Nanobody substitutions at the surface of a putative methyltransferase

The target is a putative methyltransferase from the Bacteroidota/Chlorobiota group. Its binding site consists of a helix, a short loop and the strand that follows.

Target sequence: MLRSHTFAFMSDLPNWRDNLRREGGHWDDGRWYDIHLERRLPQAVPMLEELAMALPPLPPGATVCDLACGTGNAAATVLDAYPQVELVLLDEDPDLLSIAHEKVGQLTRNAEPLQVAVPSDGAPLPGGPYDLVVASLALHAIVGHEVDPAEAESRYELLFRSVLEPLRPGGHCLIGDHVGTLPLYPQLKAMERAGFTEVDCAWRQDDFFVAGGRKSP

Starting nanobody (VHH): EVQLLESGGGEVQPGGSLRLSCAASGFTFSKSVISWYRQAPGKQREWVSTIFRSGVIFYAESVKGRFTISRDNAKNTLYLQMSSLRAEDTAVYYCATDEEGGGSKREDDYDYWGQGTLVTVKP

Folding the sequences together gives this model.
């Protein structure tokens, strides 16, 4: 999960968190992380809306993994459209998992946290099988920022192999992210090389995109 | 018929330790999410800790570092090891489960509760 406080306007902000701490304030953990995200990455909200528009049909009881879930924004987006899915919240950071679980717990009782480092070497994601793996603002961070393009392509391909393995036949991977080290087209090629079919971009604005693929039925 | 039975409560000096047990039956224990709650006299019941099917554990901030939740699936028993006990830890401690859900910190989401066991930390 990206928790950047390096954007130019953060150091000039007043201590606005103190002004929002009052009786009944439920916002100092989960929602305040989300408000910081909106102000620092303004495309994140439209991206999540477009991710919702791109969701495949999910019947009741479908199993959905929020990969490197952070504060649970992608999981919450899926639940808004499909409240009867079973969620797995996957992240290595136990504090983020607790925040994500509390956020989605306002919407569902069917969310299980799974504390693991996301495999990026082709090993299968744990906790499957899944009907959908969704990720928001995660893959660029898992792949890393100081990697040449050939190495980035290889890391994306291995990461997509890790996602593909636990998907059920006909299951999907859907990503909302921004380009960083590797442009979108090579990322989509990496997804195809990993074995996904129906790989496509559903939405793009500036560096932000929604894209996905499907495991063969 | 889901049954939860707490035990191990008692009186302890400040700084002391106690281990609470919750014996469970009537459901598939290894596939359940189980929580500890506590209620001090005159206070609302408050969440203490949850252990999930995956083994992930969450703690309330007030007990983090001092309490340890664990489960023994072979014995269908949930534990709460309490150490560095303080006067504010005085409460009736309950275990609770929701055999159909994935876990929650909301007390209303738990359908099955034990009778409770009293922990008193002397001044």

All structures and binding outcomes here are predictions, with no laboratory measurements behind them. Residues are numbered sequentially along each chain, not by an antibody scheme.

In the starting design, the binder's CDR2 lies against the target's helix and strand, while its CDR3 reaches the helix and target Arg109 in the loop. Each mutant is built on and compared with the parent, the best design so far.

1. F52W in CDR2 makes the predicted affinity much lower. Binder Phe52 rests against target His101 and Pro113, between helix and strand. The tryptophan mutant cannot be placed reliably on the target, which suggests that this space does not accommodate the larger ring.

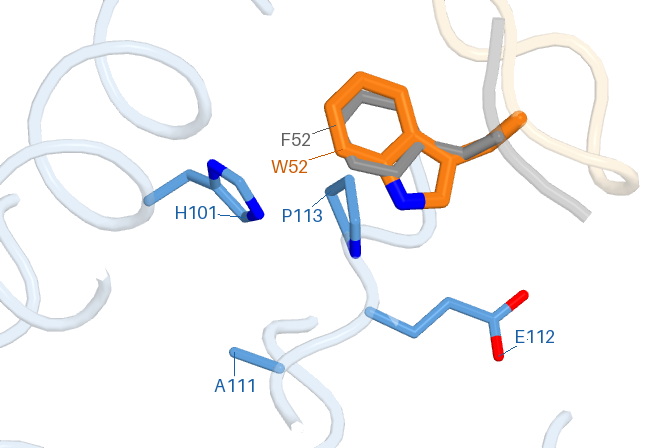
F52W is shown with the old side chain in gray, the new one in orange, and target His101, Ala111, Glu112 and Pro113 in blue. Here and below, any dashes link polar atoms that lie close in one sampled model; the description keeps to bonds found in a majority of the models.

2. With G102E in CDR3, computed binding goes down sharply. Binder Gly102 makes a backbone-to-backbone hydrogen bond with target Arg109, whereas the mutant has no dependable binding geometry. A long, charged side chain may be hard to fit where the two backbones meet, even beside an arginine.

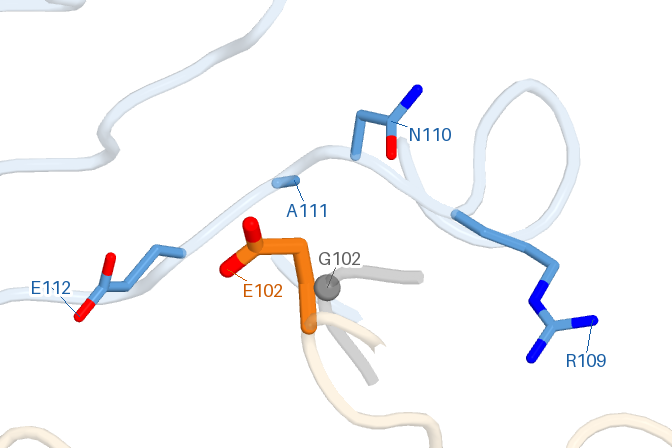
G102E is shown with target Arg109, Asn110, Ala111 and Glu112.

3. S104I and D109E together make the modelled interaction much weaker. In CDR3, Ser104 only grazes target His101, while Asp109 lies against target Arg109 and hydrogen-bonds to it through the binder backbone. The mutant's placement is uncertain, and the effects of the bulkier isoleucine and the longer acid cannot be separated.

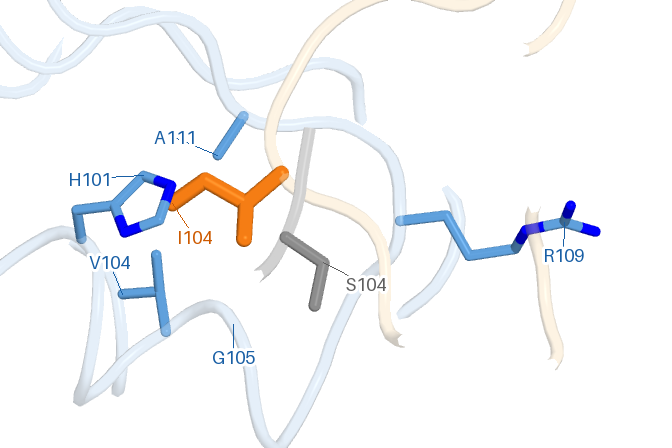
S104I appears beside target His101, Val104, Gly105, Arg109 and Ala111.

4. Predicted affinity is far lower for S54R with S104D. Binder Ser54 in CDR2 hydrogen-bonds to target Glu112 and the backbone of Pro113, and the mutant yields no trustworthy complex. Arginine may crowd this close approach to the strand, although the new charge at binder position 104 could also be responsible.

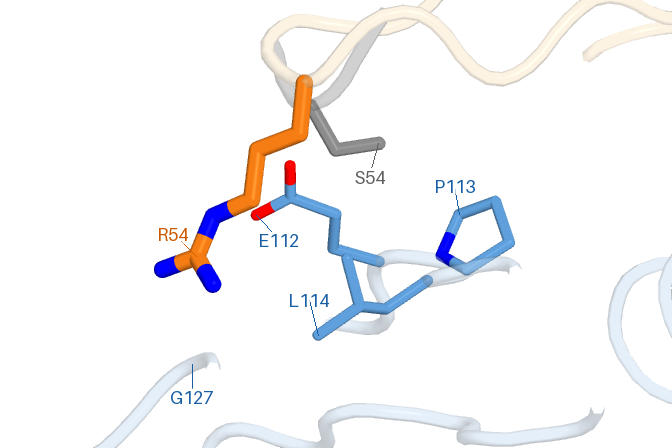
S54R is drawn with target Glu112, Pro113, Leu114 and Gly127.

5. G101P in CDR3 brings computed binding down. Binder Gly101 makes only marginal contact with target Arg109 and Asn110, and the mutant's position is unresolved, so contacts do not explain the loss. Proline may restrict a backbone shape that the loop needs.

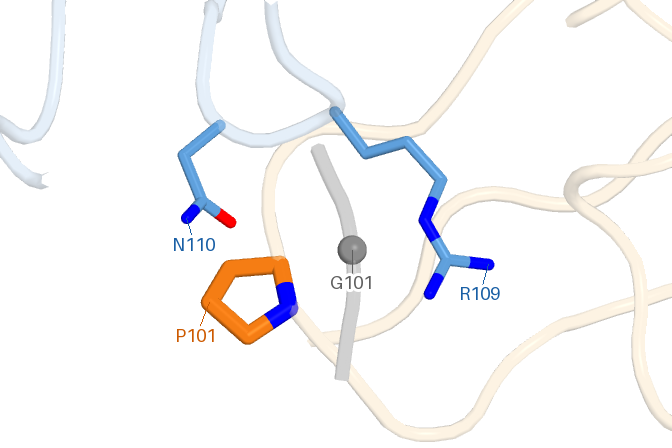
G101P is overlaid on the parent's pose near target Arg109 and Asn110.

6. The modelled interaction gets much weaker with R53Y. Binder Arg53 in CDR2 lies along target Glu112 and forms a salt bridge with it. The mutant has no reliable pose, perhaps because tyrosine replaces a flexible, complementary charge with a rigid, neutral ring. The starting design is still the parent.

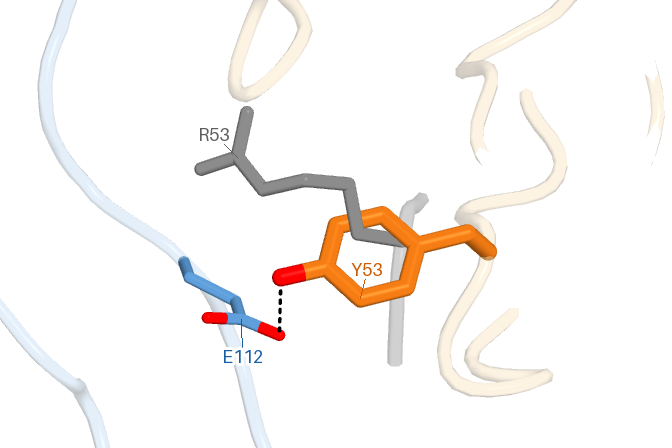
R53Y is shown with target Glu112.

7. D98A and S104G, both in CDR3, make the predicted affinity higher. Binder Asp98 forms a salt bridge with target Arg109, which alanine scarcely reaches, and binder position 104 keeps its faint contact with target His101. Elsewhere, binder Phe52 gains packing against target Glu112, and the backbone of binder Glu100 gains a hydrogen bond to target Arg109. The smaller residues may let the loop settle more favorably, but neither can be credited alone. Both are carried forward.

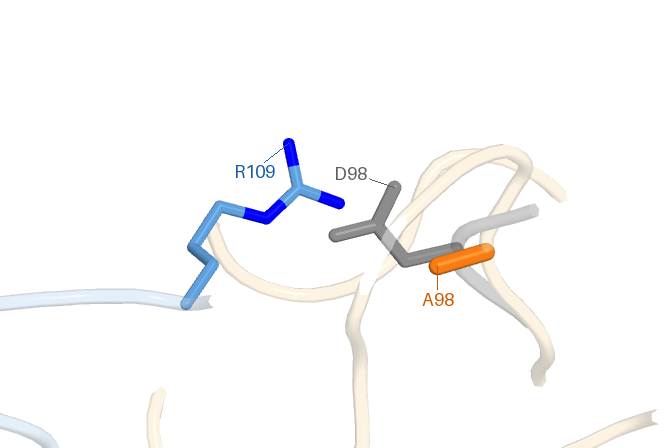
D98A is drawn next to target Arg109.

8. Computed binding goes down when R53L and G102A are added to the new parent. Binder Leu53 has a backbone hydrogen bond to target Glu112 in place of arginine's packing and salt bridge. Binder Ala102 preserves the backbone bond with target Arg109. The contacts point toward position 53, though a cost from alanine is not excluded.

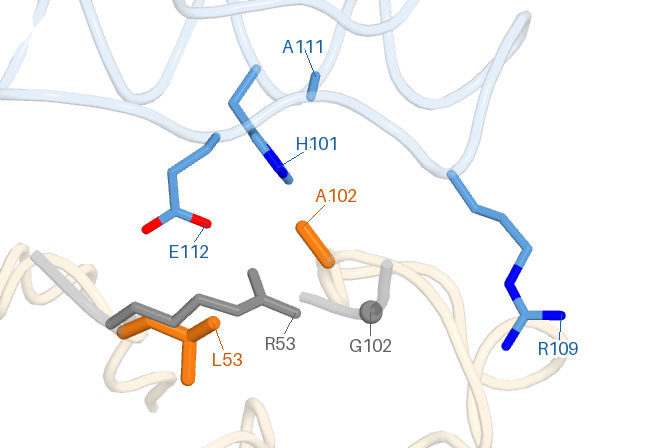
G102A and R53L are shown with target His101, Arg109, Ala111 and Glu112.

9. G103F with K105P leaves the modelled interaction far weaker. Binder Gly103 only brushes target His101, whereas phenylalanine packs against target Arg109. Binder Lys105 packs and forms a salt bridge with target Glu102, and proline does neither, merely skimming His101. The contacts gained in mutant 7 also disappear. Lost charge pairing, a stiffer CDR3 and the added ring could each contribute.

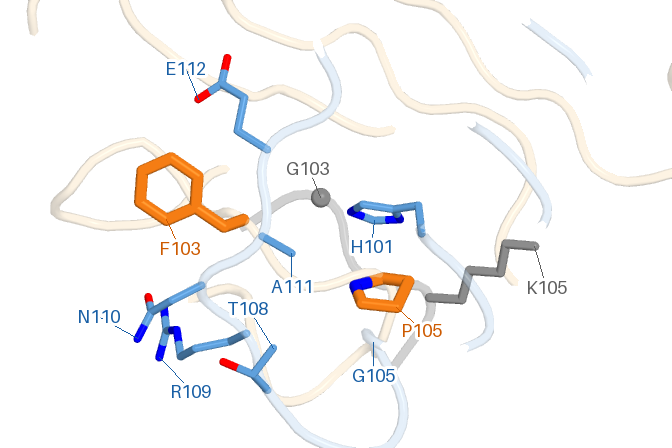
G103F and K105P are shown with the parent overlaid on the new pose, near target His101, Gly105 and Thr108 through Glu112.

10. For F58H in CDR2, predicted affinity is much lower. Binder Phe58 spans target Leu97, Ser98 and His101 on the helix and Pro113 on the strand. Histidine gives no well-defined complex, probably because its smaller, more polar ring is a poor match for this partly hydrophobic patch.

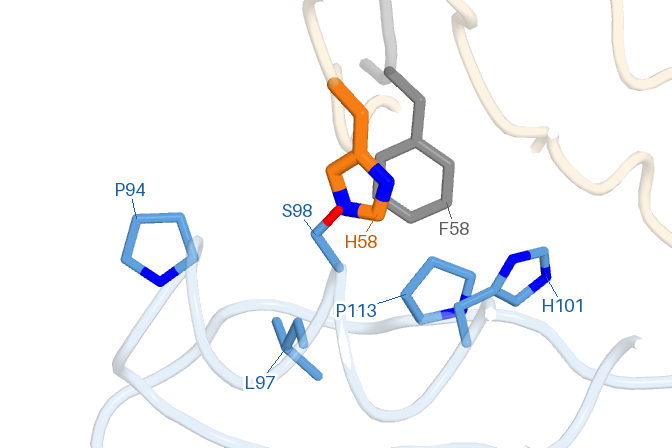
F58H is drawn among target Pro94, Leu97, Ser98, His101 and Pro113.

11. G102S and D111G send computed binding steeply down. Both CDR3 positions engage target Arg109 in the parent, Gly102 through its backbone and Asp111 through a salt bridge. The mutant cannot be positioned with confidence. A disturbed grip on this arginine is plausible, but the share of each substitution is unknown.

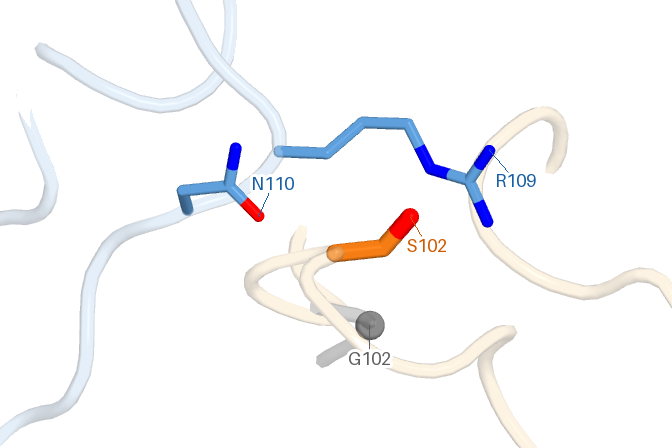
G102S is superimposed on the parent's pose beside target Arg109 and Asn110.

12. With K105R in CDR3, the modelled interaction gets stronger. Arginine keeps lysine's packing and salt bridge with target Glu102 and adds hydrogen bonds to the side chain and backbone of target Ser98. Its broad guanidinium group seems suited to linking adjacent helical turns. The gain comes even though binder Arg53 loses its packing and salt bridge with target Glu112, and binder Ser54 its backbone bond to that residue. This mutant becomes the parent.

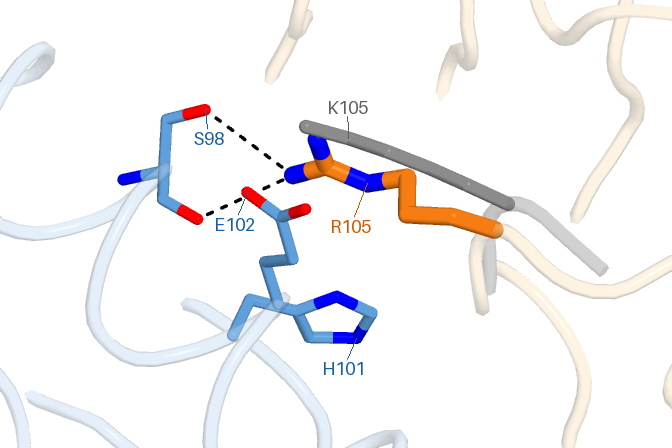
K105R appears with target Ser98, His101 and Glu102.

13. F58V combined with R105L gives a far lower predicted affinity. No credible pose emerges. Valine is probably too short to span the target's helix and strand as binder Phe58 does, and leucine cannot reproduce arginine's polar bonds to target Ser98 and Glu102. Either loss could account for the result.

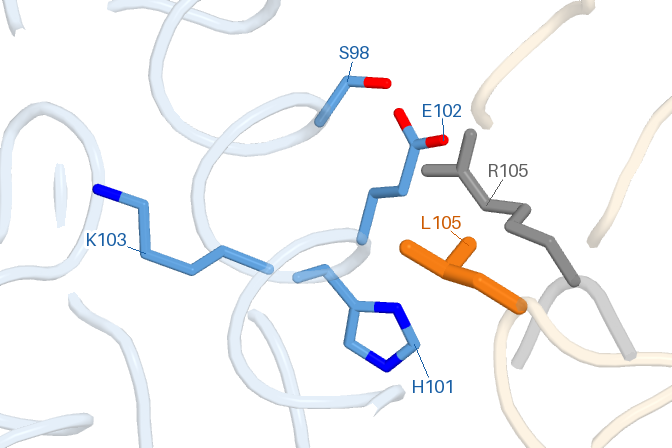
R105L is laid onto the parent's pose near target Ser98, His101, Glu102 and Lys103.

14. F58H, now in the parent carrying Arg105, again takes computed binding far down. Binder Phe58 still covers target Leu97, Ser98, His101 and Pro113, and the histidine mutant again has no settled placement. The added hydrogen bonds to the helix apparently cannot replace this hydrophobic packing.

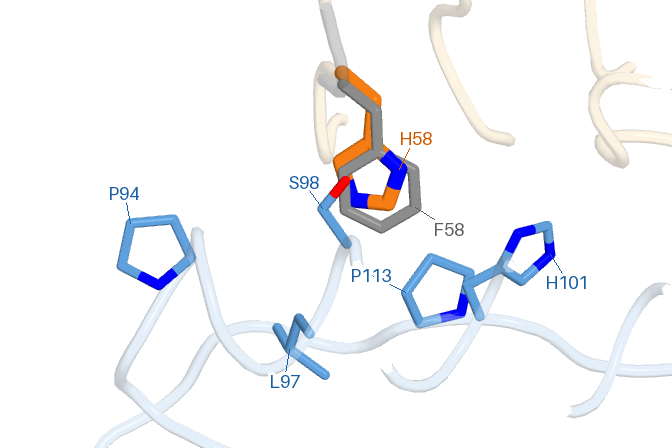
F58H is shown with target Pro94, Leu97, Ser98, His101 and Pro113.

15. D111Y leaves the predicted affinity essentially unchanged. Tyrosine trades aspartate's salt bridge with target Arg109 for packing against it. Binder Arg53 regains its salt bridge with target Glu112, binder Gly103 gains a backbone bond with target Arg109, and binder Arg105 hydrogen-bonds to target His101 but loses its salt bridge with Glu102. Also lost are binder Phe52's packing against target Glu112 and binder Asp109's backbone bond to target Arg109. These changes appear to cancel, and the parent is retained.

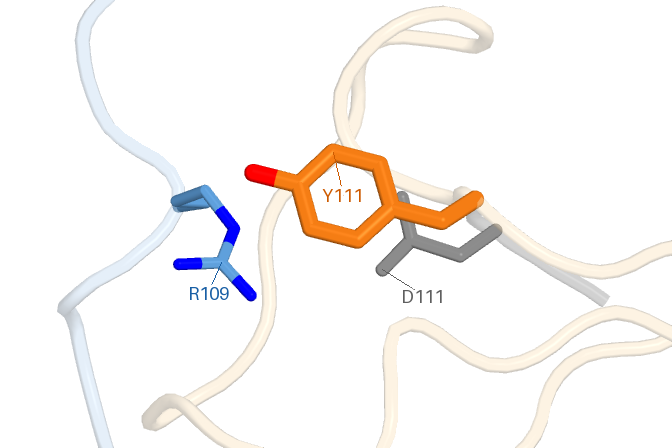
D111Y is drawn beside target Arg109.

16. Computed binding holds about level with G103T. Where binder Gly103 hardly meets target His101, threonine hydrogen-bonds to target His101, Arg109 and Ala111 and packs against Ala111 and Glu112. Binder Gly104 gains a backbone bond with target Arg109, binder Ser54 loses a hydrogen bond to target Glu112, and binder Phe52, Arg53 and Arg105 change as in mutant 15. The local gains seem to be offset elsewhere, and the substitution is not kept.

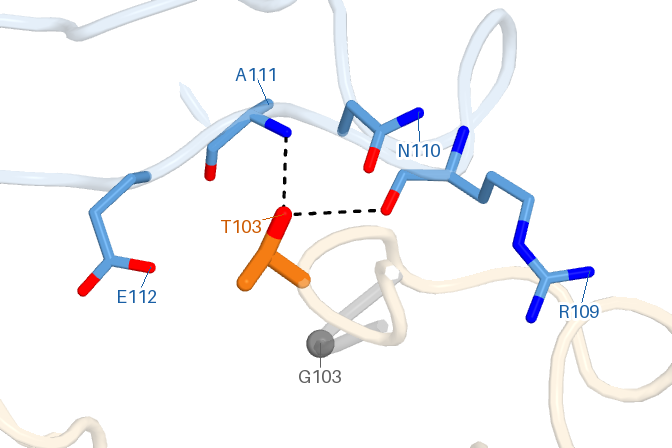
G103T is shown with the parent overlaid on the new pose, beside target Arg109, Asn110, Ala111 and Glu112.

17. D109Y in CDR3 makes computed binding go up. Binder Asp109 offers only a backbone hydrogen bond to target Arg109. Tyrosine keeps it, packs against target Gly105, Thr108 and Arg109, and hydrogen-bonds to the backbones of Gly105 and Thr108. A ring tipped with a hydroxyl plausibly suits the exposed backbone at the helix end. At target Glu112, binder Arg53 recovers its salt bridge and both it and Ser54 gain backbone bonds, while binder Phe52 loses its packing. The substitution is kept.

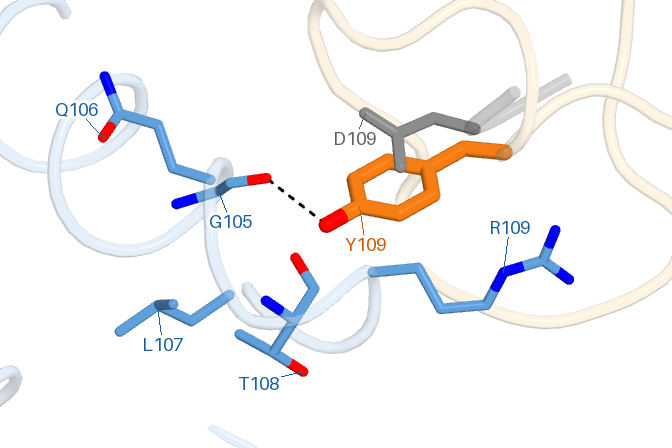
D109Y is shown with target Gly105, Gln106, Leu107, Thr108 and Arg109.

The best design is mutant 17, which carries D98A, S104G, K105R and D109Y. Its predicted affinity is far higher than that of the starting design, and its interface is modelled with confidence.

Final sequence: EVQLLESGGGEVQPGGSLRLSCAASGFTFSKSVISWYRQAPGKQREWVSTIFRSGVIFYAESVKGRFTISRDNAKNTLYLQMSSLRAEDTAVYYCATAEEGGGGRREDYYDYWGQGTLVTVKP

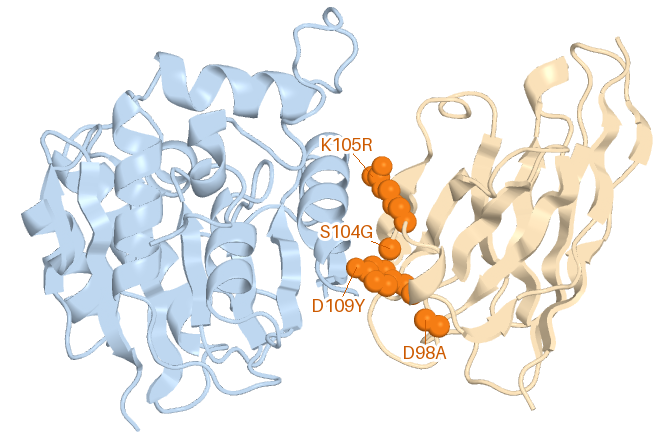
The final complex has the target in pale blue, the binder in pale orange, and the side chains that differ from the start as orange spheres.

In CDR2, the predictions favor phenylalanines at positions 52 and 58, set against target His101 and Pro113. They also favor a positive Arg53 and a small, polar Ser54 beside target Glu112, with binder Val56, which is untested, packing along the strand. In CDR3, they favor arginine at 105 for target Ser98 and Glu102, and tyrosine at 109 for the helix end. The backbone of binder Glu100, Gly102 and Gly103 holds target Arg109, and small residues at binder positions 98 and 104 are favored as a pair.

The predictions argue against a larger ring at binder position 52, tyrosine at 53, a polar ring at 58, proline at 101 and glutamate at 102. Removing the charge at 105 also looks unfavorable, though it is tested only alongside other substitutions. Extra contacts at one position need not raise predicted affinity, so each substitution is best judged across the whole interface.